# How binder side chains meet an SRPBCC domain-containing protein, step by step

The target is an SRPBCC domain-containing protein from an Armatimonadota bacterium, and the binder is a 90-residue minibinder. Both the structures and the binding outcomes here are computed from modelled complexes of the two chains; nothing was measured.

Target sequence: MNLQTVIIEREFAHPLEVIFRAFVDPEISTKWIAPDGFQCIENVNEARVGGISRTVLQDREGNTSVCEGNIIEFIENQEFEIEFWLQFGDFKIEGLKNKTTFKQSDLGTKVIVELLVPEGDFVTGATAGWNQSFDNLEKQLEQSS

Starting binder: MISDEEFLNELQNTLEMAFAFYAYLLREEGKDGDSDEELEKERKKMEAELAILRAMLDNGYDYEEIRKTAKEIRDDFMKRMREAKKKLKQ

Backbone model:
Amino acid sequence: MNLQTVIIEREFAHPLEVIFRAFVDPEISTKWIAPDGFQCIENVNEARVGGISRTVLQDREGNTSVCEGNIIEFIENQEFEIEFWLQFGDFKIEGLKNKTTFKQSDLGTKVIVELLVPEGDFVTGATAGWNQSFDNLEKQLEQSS
Amino acid sequence: MISDEEFLNELQNTLEMAFAFYAYLLREEGKDGDSDEELEKERKKMEAELAILRAMLDNGYDYEEIRKTAKEIRDDFMKRMREAKKKLKQ
């Protein structure tokens, strides 16, 4: 199995600490993390090295997608890294990684999501899905204003 | 109430997730490079099916009618994906 690195970036017009909290607090991330057509039905984040990260998304037909793993790096207000597996029904892919970095910028906060996923169609899907989730986060932050 | 853009994203996301796992299984099953040719045929089929769903929206079908068609397409992908998984267990 060939894995490929894909980078998805977004700049948010909000303070870094607000954006970081929106990623690491599961009560907040539950509201925005699902791409269109999915709902987040389970969300666990033990925000520390060795902690469990688990997100379960469900489509309208009841099919679930599970992203679960362990946090292998965690630096408050800077970055975290998760080694995870994806499960869709009884199909499972292991050995994947998500490293997310938060940088202060002139306009707010730049978020860099670096994924290690199977090459090809997973890269296309991950890019589209993360951009939709970022759009949802932007909408949520605007409603909070 | 979701926008047409969000609705089309919903349709695309559910079909592309099934396709991505199917492509993964076909590469794991692969025989003498045949998986790339089969994947290209399946990708073209998926693109044509998404185009049909978009055309239904453009021609005034409501979301539930379009979701029904999308479900049939996705169920067919799930069936083929289960068949591919069985071959990997051989």

## Helix 3 along R60, E61 and the F88/F91 patch

Step 1 tested R67Y/M78I on binder helix 3, with the starting design as the running best. R67 lay against target R60, positive beside positive, while M78 sat on target F88. The pair was predicted to be damaging, so neither mutation was kept. Y67 covered both R60 and E61 of the target, I78 held on to F88, and binder R82 picked up a salt bridge with target D90. On paper these contacts look no poorer than before, apart from binder N9 losing its touch on target Q132, so they don't really explain the result.

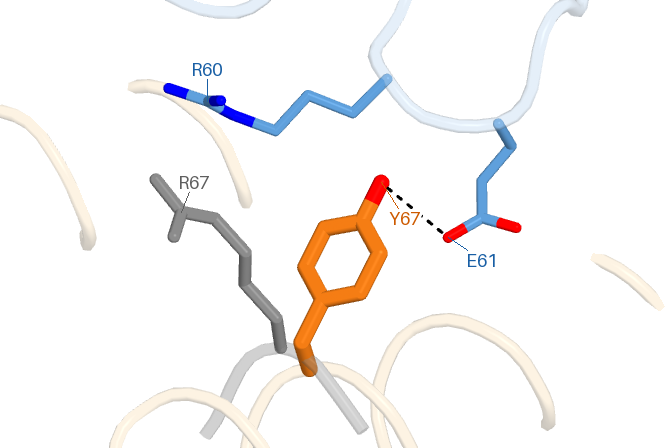
Close-up of R67Y, with target residues R60 and E61; the old side chain is gray, the new one orange and the target blue. Throughout, dashed lines are the polar contacts of just the one model drawn; a bond that most other predictions lack is treated as absent in the text.

Step 2 combined A20S/Y24A/D36E/D76E. In helix 1, A20 nestled against target D121 and F122, and Y24 spread over target M1, I93 and P118. Binder D36 (not the target's D36) and binder D76 had no steady contact with the target. Together the four were predicted to be damaging, and the running best stayed put. S20 gained an H-bond to the backbone of D121, but A24 kept only P118. Losing a large aromatic side chain from a mostly greasy spot is a plausible cause, though the step can't separate it from the other three.

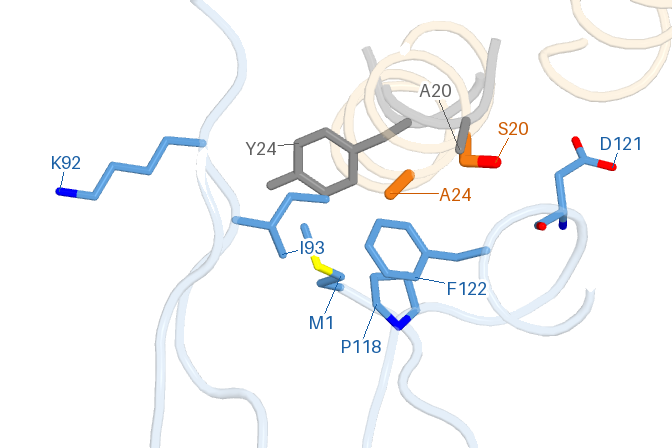
Close-up of Y24A and A20S, with target residues M1, K92, I93, P118, D121 and F122.

Step 3 was L25V/K71E/R74M/M78L. L25 on helix 1 touched target F91. On helix 3, K71 and R74 both lay against target E61, R74 through a salt bridge, and M78 met F88. This set, too, was predicted to be damaging and was dropped. V25 and L78 kept their hydrophobic contacts, but E71 now put a negative charge next to E61, and M74 touched E61 without any salt bridge. The likely problem is charge: an acidic target residue lost its positive partners.

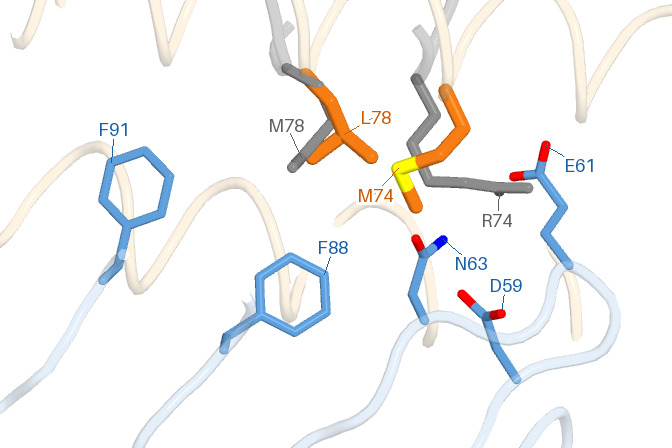
Close-up of R74M and M78L, with target residues D59, E61, N63, F88 and F91.

Step 4 brought back R67Y/M78I and added E10S/M81A. E10, on helix 1, had a salt bridge with target R60 and also touched G37; M81, on helix 3, rested on target F88 and F91. R67 and M78 were still in their original settings by R60 and F88. This time the combination was predicted to be advantageous, and all four mutations were carried forward. S10 made only slight contact with target D36 and G37, Y67 again covered R60 and E61, I78 reached both F88 and F91, and A81 kept F91 alone. R82 formed a salt bridge with D90 and lay on F91. Since R67Y/M78I had done poorly as a pair, the difference came with E10S, M81A or both. The loss of E10's salt bridge makes that hard to explain from contacts; one possibility is that the smaller side chains let the helices settle better.

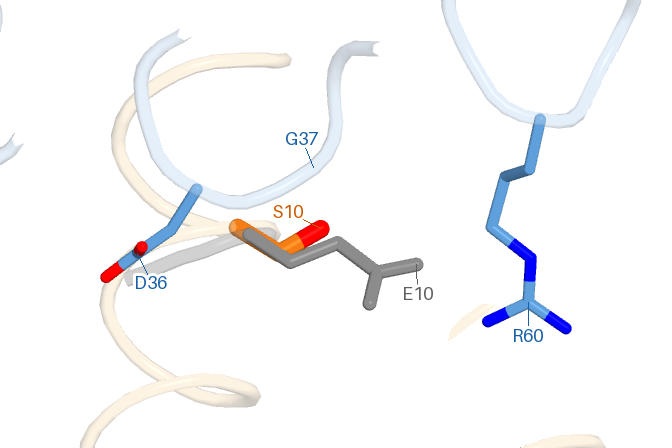
Close-up of E10S, with target residues D36, G37 and R60.

## Helix 1 around M1, P118, D121 and F122

Step 5 tried E6D/A20L/Y24D/R43Q on the new running best. E6, near the start of helix 1, sat close to target D36 despite the like charge, and had a salt bridge with target K139. A20 touched D121 and F122, Y24 now reached F122 as well as M1, I93 and P118, and R43 on helix 2 had a salt bridge with D121. The set was predicted to be strongly damaging and was rejected. The complex could not be modelled with confidence, so there are no new contacts to read. Replacing an aromatic ring with a charged group in a hydrophobic pocket is a reasonable suspect, but only that.

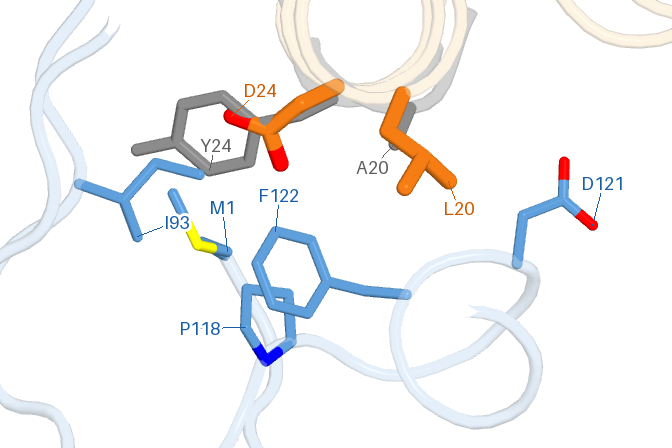
Close-up of Y24D and A20L, with target residues M1, I93, P118, D121 and F122.

Step 6 narrowed the change to A20M/Y24D, at the same two helix 1 positions, where A20 met D121 and F122 and Y24 met M1, I93, P118 and F122. Strongly damaging was again the prediction, and the running best stood. Here the pose was readable: M20 kept its neighbors and added target G125, whereas D24 held only F122. The contact loss was therefore at position 24, which fits a small, charged side chain being a poor substitute for tyrosine there.

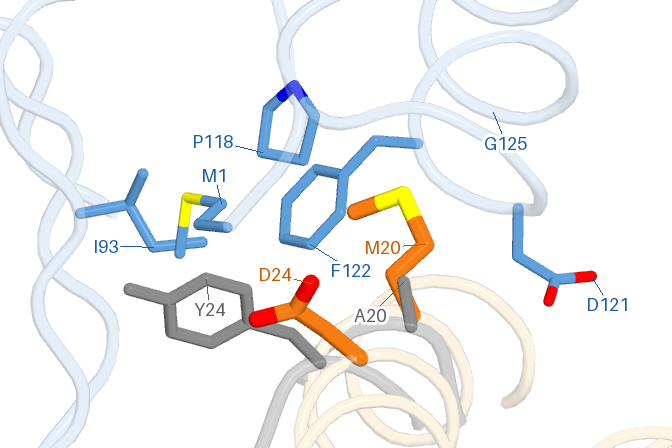
Close-up of Y24D and A20M, with target residues M1, I93, P118, D121, F122 and G125.

Step 7 combined E6D/F19D/Y24H/R43K. E6 and R43 had their salt bridges with K139 and D121, F19 on helix 1 lay against D121, and Y24 held its four-residue pocket. The outcome was predicted to be strongly damaging, and nothing was kept. D6 stayed near D36 but lost K139, D19 placed a negative charge beside D121, H24 gave up P118, and K43 had no steady contact. The D121 side probably suffered most, gaining a like charge while losing a salt bridge.

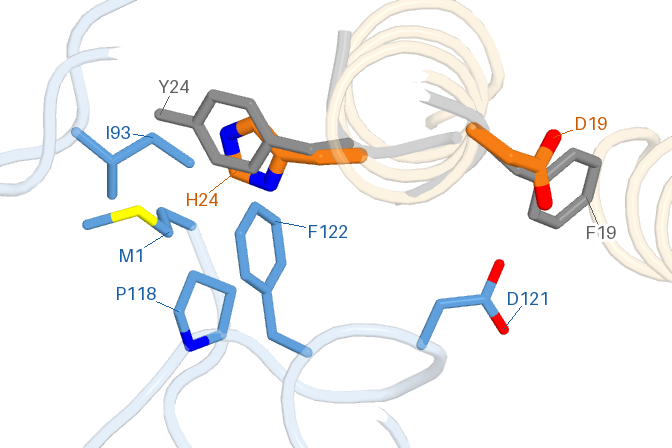
Close-up of Y24H and F19D, with target residues M1, I93, P118, D121 and F122.

## The D36/G37 loop and the start of helix 1

Step 8 was E6H/F7W/S10D/R43M. E6 bridged to K139 beside D36, F7 only grazed target R60, S10 lightly met D36 and G37, and R43 paired with D121. Taken together, these were predicted to be strongly damaging, so the running best was unchanged. No reliable pose came out, so the contacts can't say why. On charge alone, S10D would add a negative group near target D36, and R43M would remove the positive partner of D121.

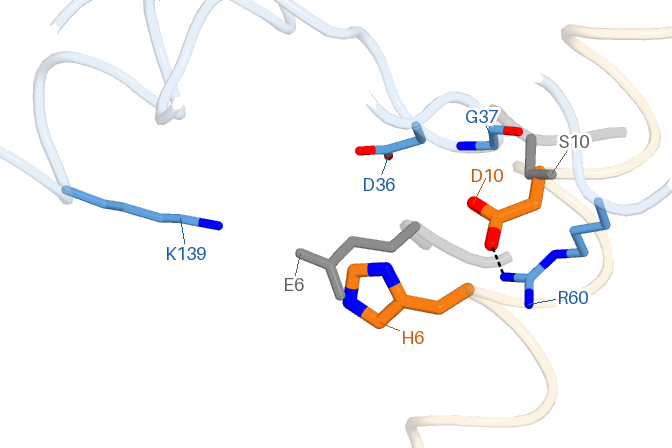
Close-up of S10D and E6H, with target residues D36, G37, R60 and K139.

Step 9 tested N9G/F19Q/A23M/R27A, all on helix 1. N9 made an H-bond to target D36 and also touched Q132; F19 lay on D121; A23 and R27 had only marginal contact with D121 and E119. The four were predicted to be strongly damaging and were discarded. G9 made no steady contact, Q19 only brushed D121, M23 moved onto D121, and A27 touched nothing. E6 also lost its contacts with D36 and K139. Glycine has no side chain to replace the asparagine's H-bond and it loosens helices, so N9G is a fair suspect among the four.

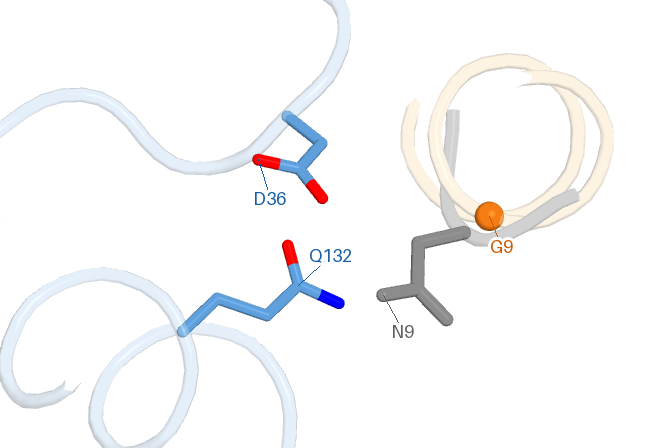
Close-up of N9G, with target residues D36 and Q132.

Step 10 changed S10R/F19L/E28M/A81G. S10 sat lightly by D36 and G37, F19 on D121, and A81 on F91, while E28, late in helix 1, had an H-bond to the backbone of target M1. The model again predicted a strongly damaging outcome, and the mutations were not kept. With no trustworthy pose, the cause stays open. R10 would bring a positive charge toward acidic D36, so charge alone doesn't account for the result.

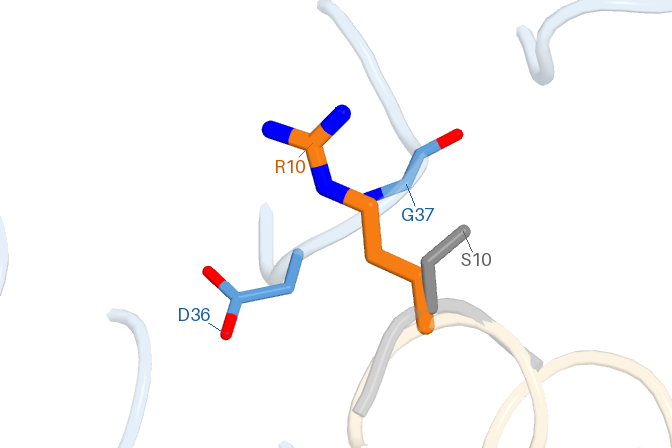
Close-up of S10R, the variant laid onto the earlier design's pose, with target residues D36 and G37.

## The charged rim around the aromatic patch

Step 11 was E6I/L25N/R43E/R82K. E6 had its K139 salt bridge, L25 sat on F91, R43 paired with D121, and R82 combined a salt bridge to D90 with contact on F91. This was predicted to be damaging, though less severely than the preceding steps, and the running best held. I6 still touched D36, N25 hardly reached F91, E43 set like charge against D121, and K82 kept F91 but not the salt bridge. Reversing the charge opposite D121 is the clearest chemical mismatch.

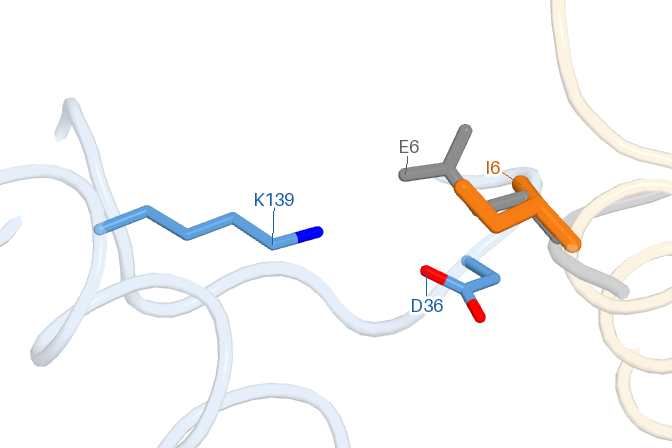
Close-up of E6I, with target residues D36 and K139.

Step 12 took E6D/F21L/L25V/R82E. F21, central in helix 1, filled a pocket of target L86, F88, F91, I93 and F122; E6, L25 and R82 had the contacts just described. The set was predicted to be strongly damaging and went no further. L21 kept only F88 and F91, V25 stayed on F91, D6 lost K139, and E82 touched F91 without its salt bridge to D90. The smaller, non-aromatic L21 probably left part of the pocket unfilled, with the reversed charge at 82 as a second suspect.

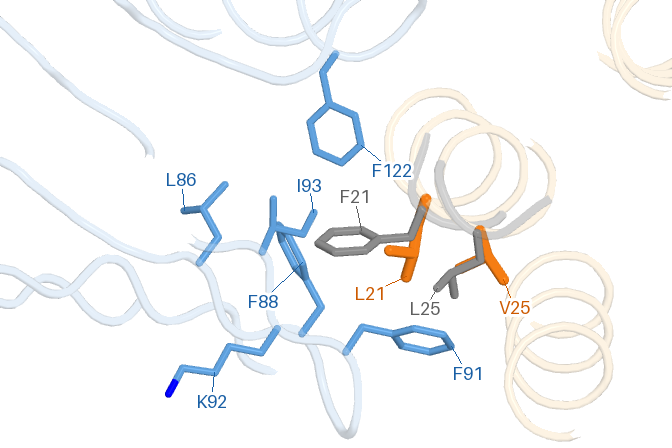
Close-up of F21L and L25V, with target residues L86, F88, F91, K92, I93 and F122.

Step 13 tried E6Q/N13Q/F19V/E28D on helix 1. N13 made H-bonds to the backbone of D36 and to Q132, E6 bridged to K139, F19 lay on D121, and E28 held the M1 backbone. Strongly damaging was the prediction, and the running best remained. No dependable pose was obtained. The changes are modest in kind, but each alters the length, charge or bulk of a contacting side chain, and the step can't say which mattered.

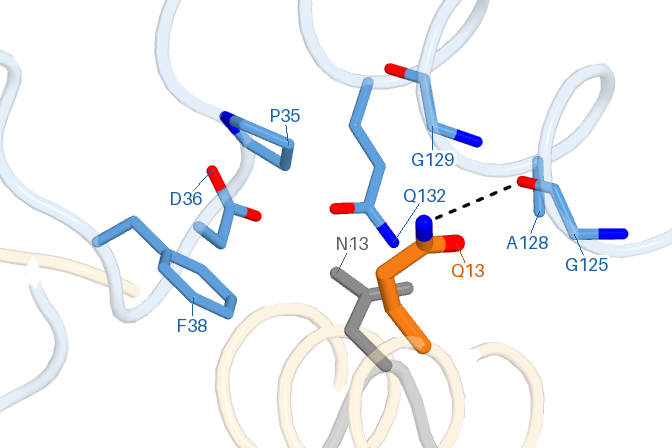
Close-up of N13Q, with target residues P35, D36, F38, G125, A128, G129 and Q132.

Step 14 put F7N/E28R/K71M/R82M together. F7 grazed R60, E28 held the M1 backbone, K71 lay against E61, and R82 paired with D90 over F91. The result was predicted to be strongly damaging, so none were adopted. The pose was again unreliable. K71M and R82M do remove two positive charges that faced acidic target residues, which may have contributed.

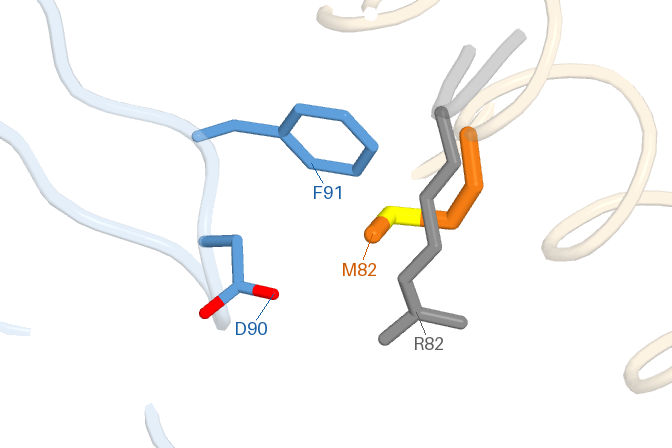
Close-up of R82M, with target residues D90 and F91.

## Positions 14 and 25, then the D90/F91 end

Step 15 was T14K/L25Y on helix 1. T14 had no steady contact in the running best, and L25 sat on F91. The pair was predicted to be advantageous, and both mutations were carried forward. K14 formed a salt bridge with target D59 and Y25 stayed on F91, while I78 lost F88. A new charge pair and a larger aromatic surface against F91 both make sense, but the two were never separated.

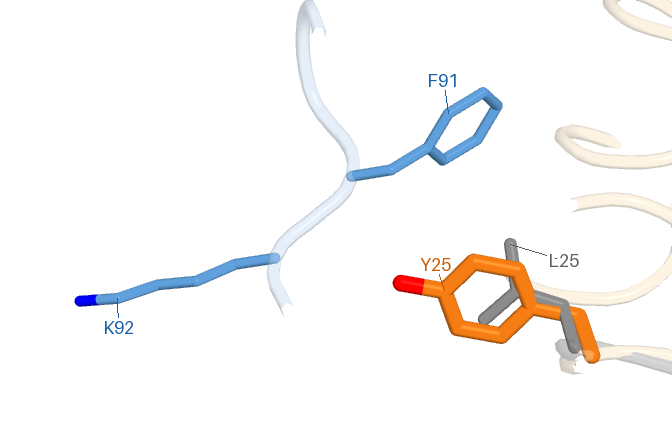
Close-up of L25Y, with target residues F91 and K92.

Step 16 tested F19L/K71F/R82N/K85L on that updated running best. F19 lay on D121, K71 on E61, and R82 paired with D90 over F91; K85, near the end of helix 3, made an H-bond to the backbone of D90 and also touched F91. The set was predicted to be strongly damaging and was rejected. L19 and L85 kept D121 and F91, but F71 and N82 had no steady contact, and K85's H-bond was gone. F21 and Y25 lost contacts too. The likeliest reason is the loss of polar and charged partners around D90.

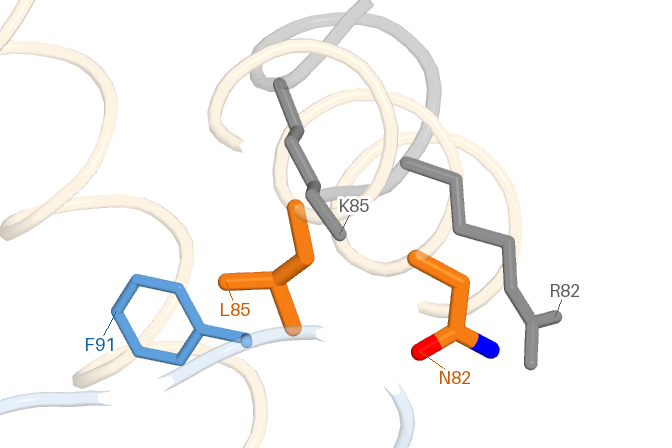
Close-up of K85L and R82N, the old binder laid onto the new pose, with target residue F91.

The overall best is therefore the design from step 15, which carries E10S/T14K/L25Y/R67Y/M78I/M81A and is predicted to be far better than the start.

Final binder: MISDEEFLNSLQNKLEMAFAFYAYYLREEGKDGDSDEELEKERKKMEAELAILRAMLDNGYDYEEIYKTAKEIRDDFIKRAREAKKKLKQ

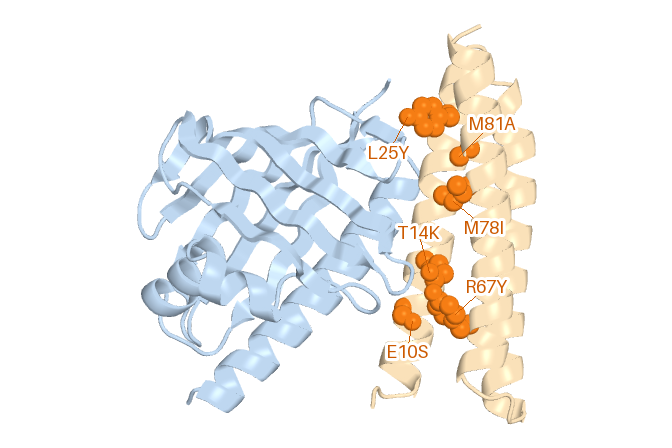
The whole final complex, target pale blue and binder pale orange, with the side chains that differ from the start as orange spheres.

## What this target wants from a binder

The predictions favor an aromatic core on helix 1. F21 fills the L86/F88/F91/I93/F122 pocket, and Y24 covers M1, I93, P118 and F122. Leucine at 21 and alanine, aspartate or histidine at 24 all appeared in losing sets. At 25, tyrosine against F91 came with a gain, while valine and asparagine did not. F19 beside D121 is also best left alone, since every replacement tried fell in a strongly damaging set.

Around that core, the target's acidic residues favor positive partners: K14 for D59, K71 for E61, R82 for D90 and R43 for D121. Neutral or acidic replacements at 43, 71 and 82 never helped, and neither did lysine at 43 or 82, so arginine looks preferable there. K85 is worth keeping for the D90 backbone.

At the D36 loop, N9 and N13 supply H-bonds, and a small serine at 10 was part of a gain where aspartate and arginine were not. E6 looks odd beside D36, yet none of its replacements came out ahead. Y67, I78 and A81 work in the final context, although Y67 and I78 did not as a pair on the original background.

What to avoid is acidic groups facing D121, E61 or D90, and shrinking or charging the aromatic core. Nearly all these mutations were tested in groups, so treat each position as a strong hint, not an isolated result.